# Engineering an antibody Fv against ribonuclease VapC

The target is ribonuclease VapC from Devosia.

Target sequence: MIGVDTNVLVRVFVDEAPEQTSAALHLLSGLSQDNPAFVGTIVLIELAWVLKRSYGFDDNAILAAVDSLLESANIEIEHADMVQAAVSTAHEHGSDLADSLIALSAVAAGASKVVTFDKNAAKRIAGMELLA

Starting Fv, numbered sequentially along each chain: VH: QVQLQQSDAELVKPGASVKISCKASGYGKWGPYMHWVKQKPEQGLEWIGYIDYVYGDTKYNEKFKGKATLTADKSSSTAYMQLNSLTSEDSAVYFCKMGFVVYWGQGTTLTVSS VL: DIVMTQSQKFMSTSLGNRVSVTCKASQNIDKRLAWFQQKPGQSPKTLIYSATNRSSGVPDRFTGSGSGTDFTLTINNVQSEDLAEYFCQQYDEATLTFGGGTKLEIK

Modelled complex:
Amino acid sequence: MIGVDTNVLVRVFVDEAPEQTSAALHLLSGLSQDNPAFVGTIVLIELAWVLKRSYGFDDNAILAAVDSLLESANIEIEHADMVQAAVSTAHEHGSDLADSLIALSAVAAGASKVVTFDKNAAKRIAGMELLA
Amino acid sequence: QVQLQQSDAELVKPGASVKISCKASGYGKWGPYMHWVKQKPEQGLEWIGYIDYVYGDTKYNEKFKGKATLTADKSSSTAYMQLNSLTSEDSAVYFCKMGFVVYWGQGTTLTVSS
Amino acid sequence: DIVMTQSQKFMSTSLGNRVSVTCKASQNIDKRLAWFQQKPGQSPKTLIYSATNRSSGVPDRFTGSGSGTDFTLTINNVQSEDLAEYFCQQYDEATLTFGGGTKLEIK
């Protein structure tokens, strides 16, 4: 099992540096059940942020990228069931992946709610409430 | 090695439709966007739009809304651009471009008879 | 939309000279700029990505510089094979836009 950093995944989805893209794709093609890749939740959040802020991906394109990782048999996602629920929820409601993960991770830890100043998050995401 | 192979040149009559294909190889399932770009003879490059393979979401340059329709077949890694109601102004070389920077198709020349 | 402007449509030079092609973005795009070379009858070929990084196999006489809104492609020791058109492209957004191009002629 090998860990995969955010910048490796960026090279998979963004063809900026062709040699690095080739290396990242080669890494992914060589994965197996005996030698899977691990992708942490922190890496996914950083990936989503980089794709949006540095490359102008819209929310659906970011969800598509994460969903592709989830669908890979030889990529192990930290808290994969939670991440999959967050992607599905965000896609269904047109909301941000990070906000969905915040809400779901808080519920998984036993929180009764998540408070926020973000009016859209409070409106769209179950378990989030506006802090007035 | 990533390669983009476009369909052959087309000669069509005004008012017809044409469908140009672009097959990606070497990127596997990971190619997120396929862009389409128009180049008229001795003119610059003009972005038409993109499609993603996962959800089939599209975005168009406003100039090409109603003119171009982008589709994709995820299982064959092939993207398509249909151009409708062709006129002589649509005569150009059309490129597919995967991602942002590196990968260009060889171009498909469209000639609309006058 | 981010407008990319190449103010020089044509440039003429001699073998061995140094030439600079400029590109200006209508807003700050950081270093999210690429330079392409297109020879007659060919598809574009990437020379520079991230404003300053040469793509694989590109001669070191091609250099890119700039960030923010003002960018330059410099060709040192111009060779006969450098007869081409040069485009800039921003990729700070998924909605790609291109400069109008600069044709380099060699006397």

Nothing here has been assayed; all structures and effects on binding are a model's predictions.

## The VH loops

In round 1, the variant carrying VH Asp52Trp and VH Val102Ile is predicted to bind far less avidly than the starting design, which remains the template, or best design so far. VH Asp52 only grazes target Ala64, while VH Val102 lies against target Asp15 and Pro18 and hydrogen-bonds to Asp15 through its backbone. The variant cannot be placed reliably on the target, so contacts cannot explain the loss, and neither mutation can be singled out.

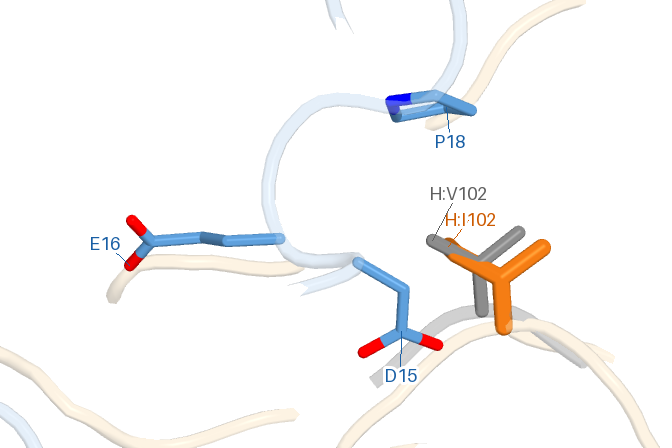
VH Val102Ile beside target Asp15, Glu16 and Pro18, with the old side chain gray, the new one orange and target residues blue. Only one of the repeated predictions is pictured each time, with dashes for its possible hydrogen bonds; a bond that most other predictions lack is treated as absent in the text.

Round 2 tests VH Phe100Leu, and predicted binding moves in neither direction. Leucine retains the backbone hydrogen bond to target Asp15 and the contact with Tyr55, but no longer reaches Val14 or Phe57. Elsewhere, one hydrogen bond forms and another breaks. The aromatic ring appears dispensable, though the template keeps it.

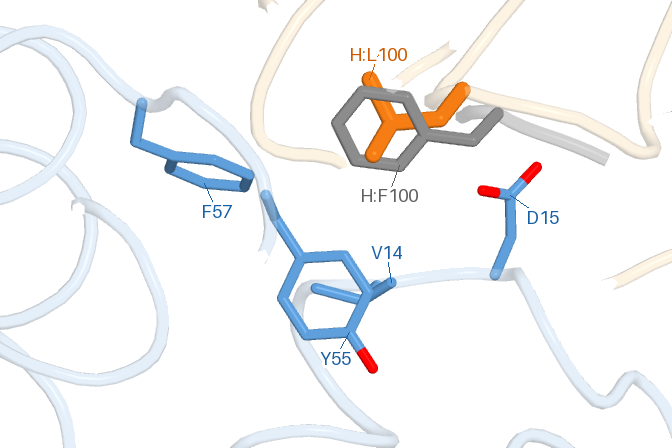
VH Phe100Leu with target Val14, Asp15, Tyr55 and Phe57.

VH Pro32Arg, in round 3, is likely a setback. Like proline, arginine rests against target Phe13, and it also touches Ala61 and hydrogen-bonds to that residue's backbone. These added contacts do not explain the decline. Proline, which stays, may help by restraining the shape of CDR-H1.

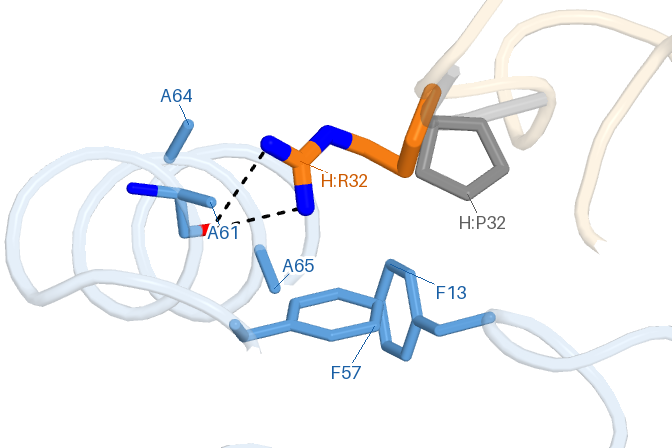
VH Pro32Arg with target Phe13, Phe57 and Ala61.

Round 4 examines VH Tyr27Gln, and the computed result is a loss of binding relative to the template. Tyrosine covers target Val12, Thr21 and Leu25 and hydrogen-bonds to the Val12 backbone, whereas glutamine retains only Leu25. A flexible amide seems a poor substitute for a ring on this largely nonpolar patch, and the mutation is dropped.

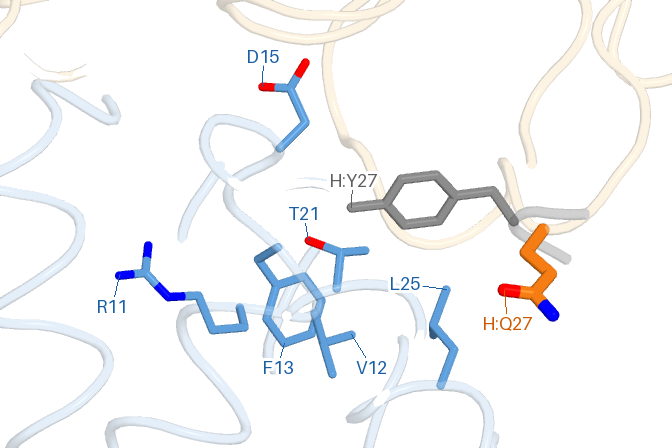
VH Tyr27Gln with target Val12, Thr21 and Leu25.

In round 5, calculations indicate that VH Trp30Asn strongly disfavors complex formation. The indole spans target Val12, Phe13, Leu25, Leu28, Ser68, Leu69, Ser72 and Ile75, while the small, polar asparagine merely brushes Phe13 and Ser68. VH Tyr55 also loses its hydrogen bond to target Asp67. This template probably depends on burying the tryptophan, which is retained.

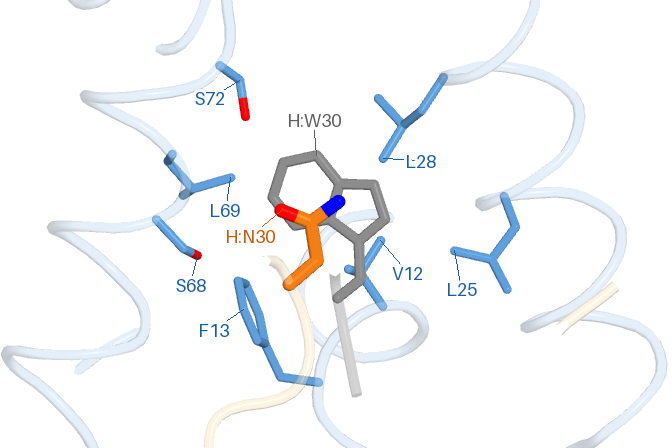
VH Trp30Asn with target Val12, Phe13, Leu25, Leu28 and Ser68.

Round 6 combines VH Gly31Met and VH Tyr33Phe, and the variant is expected to bind more avidly than the template. Methionine lightly touches target Val12 and Asp15, where glycine has no steady partner. Phenylalanine keeps the contacts with target Phe57 and Ala61 and adds Ala64, a nonpolar surface that may suit a ring without a hydroxyl.

Elsewhere, VH Asp52 settles against target Ala64 and VL Ser50 hydrogen-bonds to target Glu16, while VH Trp30 withdraws from target Val12, Phe13 and Ser68. The two mutations cannot be credited separately, and both enter the template.

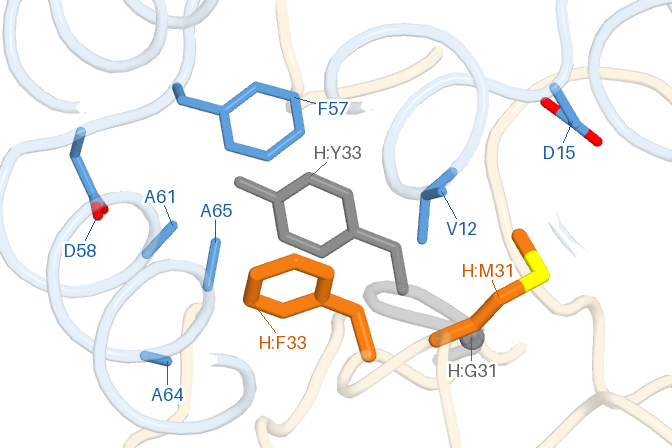
VH Gly31Met and VH Tyr33Phe with target Val12, Asp15, Phe57, Ala61 and Ala64.

Round 7 returns to VH Trp30Asn, and predicted binding shows no clear shift. Tryptophan now covers only target Leu25, Leu28, Ser72 and Ile75, and asparagine again makes only glancing contacts. The contrast with round 5 suggests that the rearranged interface relies less on the indole: the cost of a mutation depends on its background. The template is unchanged.

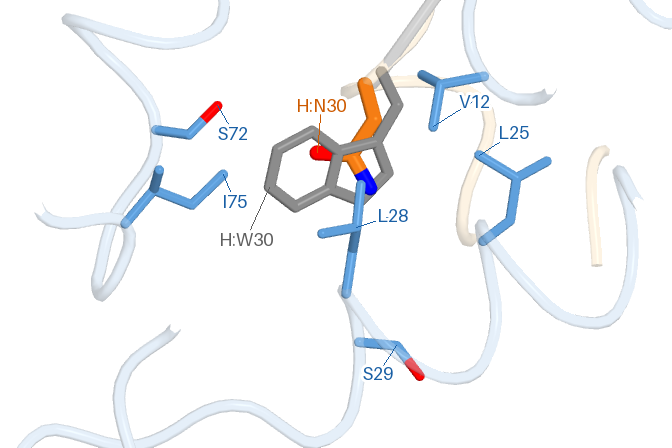
VH Trp30Asn with target Leu25, Leu28, Ser72 and Ile75.

## The VL framework, CDR-H2 and CDR-H3

VL Tyr49Lys, in round 8, is likely a major setback. This framework tyrosine lies across target Glu16, Ala17 and Pro18, and lysine loses Ala17. VH Val102 also parts from target Pro18, and VH Tyr55 loses its bond to target Asp67, although VH Trp30 regains target Val12. Lysine forms no salt bridge with the nearby glutamate, so a flat ring may matter more here than opposite charge. Tyrosine stays.

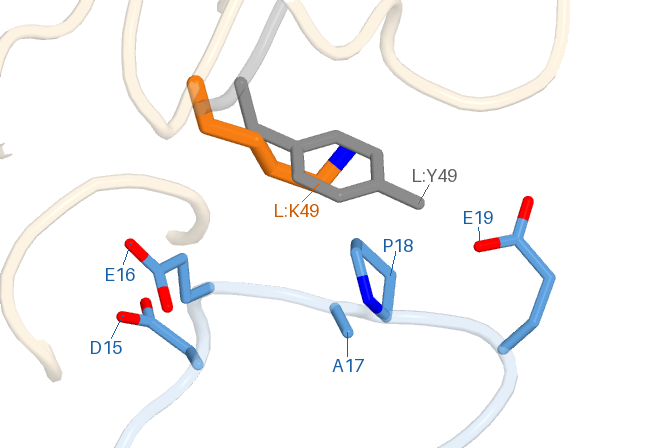
VL Tyr49Lys with target Glu16, Ala17 and Pro18.

Round 9 examines VH Tyr55Val together with VH Val102Tyr, and the result is a large predicted loss of binding. VH Tyr55 contacts target Leu63, Ala64, Asp67 and His91, hydrogen-bonding to Asp67 and the Leu63 backbone; valine only rests against Asp67. VH Asp57 also loses its bond to target Asn60. Contacts at VH position 102 are unchanged, which points toward position 55, although a paired change cannot establish this. Neither mutation is kept.

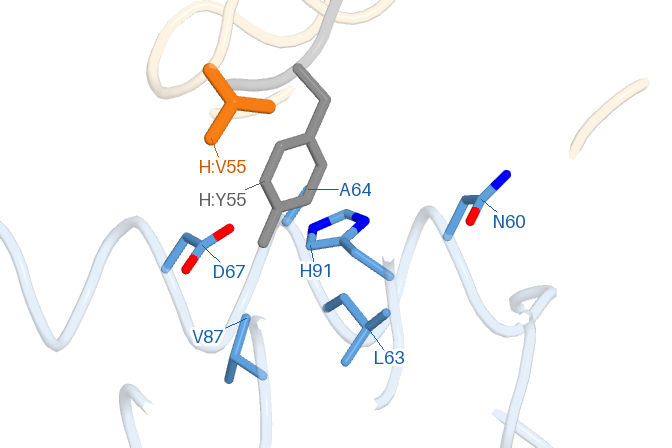
VH Tyr55Val with target Leu63, Ala64, Asp67 and His91.

## The VL loops

For round 10, calculations indicate that VL Arg32Lys favors complex formation. Both side chains lie against target Ser54 and Tyr55 and hydrogen-bond to the Ser54 backbone, so local contacts do not explain the gain. It may reflect a wider adjustment: VH Trp30 bonds to target Ser29, VH Met31 meets target Leu25, and VL Ala94 forms a backbone hydrogen bond with target Tyr55, while VH Tyr50 releases target Asp58. Lysine joins the template.

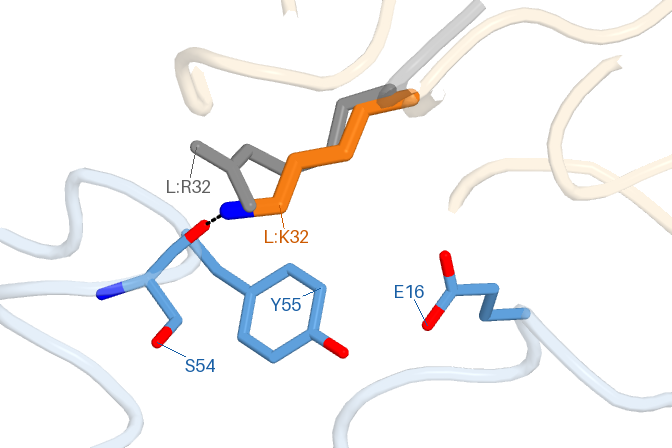
VL Arg32Lys with target Glu16, Ser54 and Tyr55.

VL Asp92Glu, in round 11, is likely a step backward. Aspartate skims target Ser54, Tyr55 and Gly56, and the longer glutamate adds only a faint contact with Arg53. VH Tyr50 regains its bond to target Asp58. These changes leave the decline unexplained, and aspartate remains.

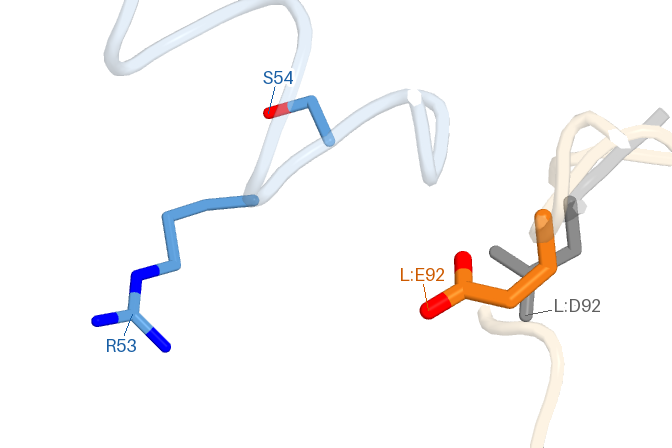
VL Asp92Glu with target Arg53 and Ser54.

Round 12 examines VL Glu93Ser, and modelled binding is on a par with the template. Either residue makes only marginal contact with target Tyr55 and Gly56, suggesting that length and charge matter little here. The mutation is not carried forward.

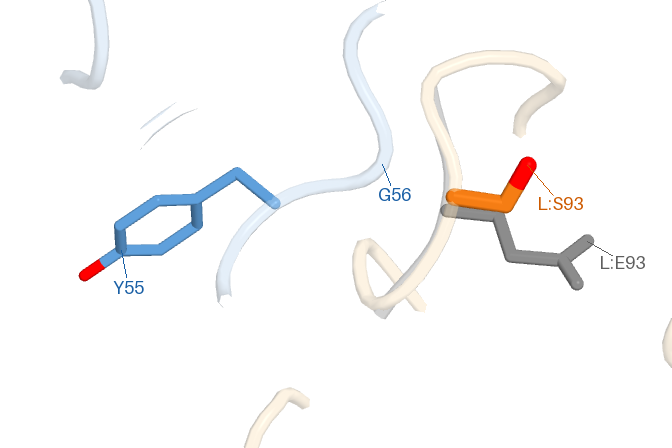
VL Glu93Ser with target Tyr55 and Gly56.

In round 13, VL Ala94Met is calculated to promote complex formation. The backbone hydrogen bond moves from target Tyr55 to Gly56, and the longer side chain reaches target Phe57 and Ala61. Methionine plausibly extends the hydrophobic cover that VH Phe33 gives these residues. VH Tyr50 recovers its bond to target Asp58, while VH Met31 and VH Phe100 lose target Leu25 and Val14, respectively. This variant becomes the template.

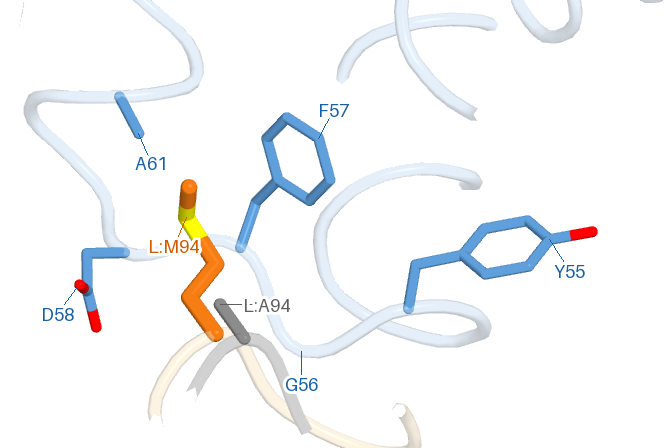
VL Ala94Met with target Tyr55, Gly56, Phe57 and Ala61.

The VL Asp92Gly variant of round 14 is predicted to bind about as well as the template. VL Asp92 now shares a backbone hydrogen bond with target Gly56, and glycine preserves it. An interaction that needs no side chain may explain the tolerance. The template keeps aspartate.

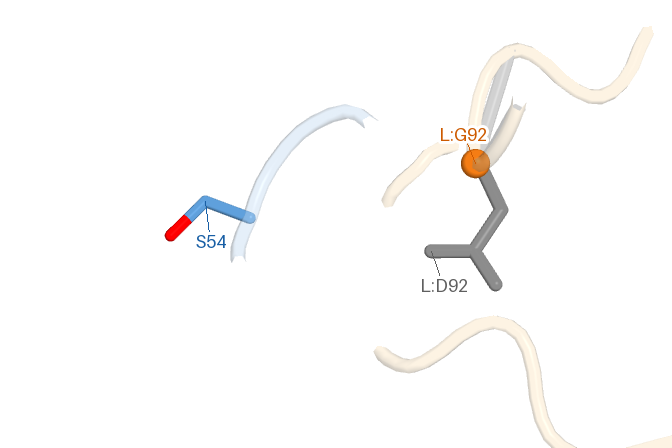
VL Asp92Gly with target Ser54.

## CDR-H3 and CDR-H2

Round 15 tests VH Gly99Thr, and predicted binding stays level. A passing contact with target Asp15 becomes a hydrogen bond from the threonine backbone, and VH Met31 and VH Phe100 gain packing. However, the bonds from VL Ser50 to target Glu16 and from VL Met94 to target Gly56 disappear. Gains and losses may cancel, and glycine stays.

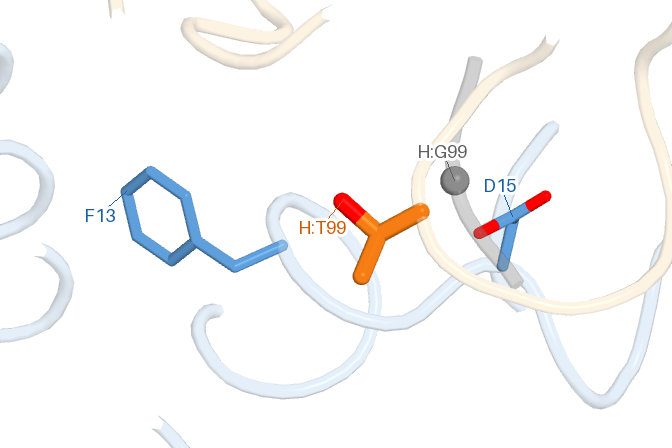
VH Gly99Thr with target Phe13 and Asp15.

VH Tyr55Asn, in round 16, is likely a setback. Asparagine keeps the hydrogen bond to target Asp67 but gives up the ring's packing against Leu63, Ala64, Asp67 and His91. VH Asp57 also loses its bonds to target Asn60 and His91. Consistent with round 9, the site appears to need aromatic bulk, which a hydrogen bond alone does not replace. Tyrosine is retained.

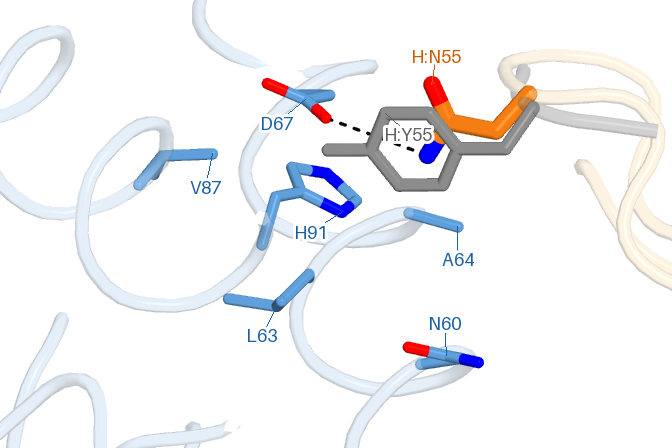
VH Tyr55Asn with target Asn60, Leu63, Ala64, Asp67 and His91.

## The whole interface

The best design comes from round 13 and carries VH Gly31Met, VH Tyr33Phe, VL Arg32Lys and VL Ala94Met. It is predicted to bind far better than the starting Fv, and its interface is modelled with confidence.

Final design: VH: QVQLQQSDAELVKPGASVKISCKASGYGKWMPFMHWVKQKPEQGLEWIGYIDYVYGDTKYNEKFKGKATLTADKSSSTAYMQLNSLTSEDSAVYFCKMGFVVYWGQGTTLTVSS VL: DIVMTQSQKFMSTSLGNRVSVTCKASQNIDKKLAWFQQKPGQSPKTLIYSATNRSSGVPDRFTGSGSGTDFTLTINNVQSEDLAEYFCQQYDEMTLTFGGGTKLEIK

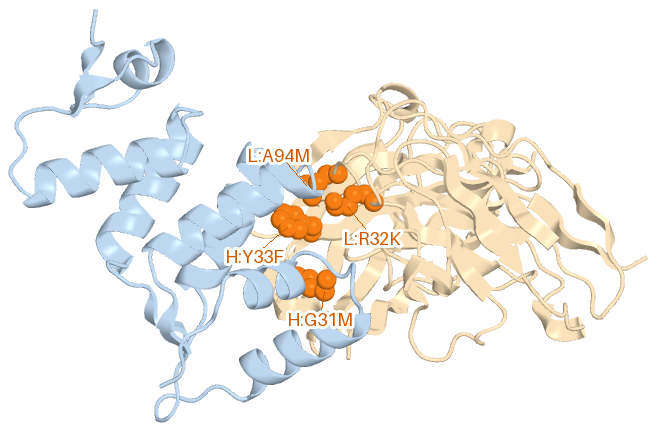
The final complex, with the target pale blue, the binder pale orange and side chains that differ from the start as orange spheres.

The predictions favor aromatic rings at VH Tyr27 near target Leu25, at VH Tyr55 against the target helix bearing Leu63 and Asp67, and at VL Tyr49 across target Glu16 to Pro18. They also favor nonpolar cover over target Phe57 and Ala61, supplied by VL Met94 and VH Phe33, the latter introduced only alongside VH Met31. Proline is preferred to arginine at VH position 32, and lysine to arginine at VL position 32. VH Trp30 matters greatly in the starting loop but little after round 6.

The backbone of VH residues 100 to 102 holds target Asp15, and leucine can stand in for VH Phe100. Threonine at VH position 99, glycine at VL position 92 and serine at VL position 93 are likewise tolerated without benefit. The predictions argue against replacing the three tyrosines with smaller or charged residues, lengthening VL Asp92 to glutamate, or combining VH Asp52Trp with VH Val102Ile.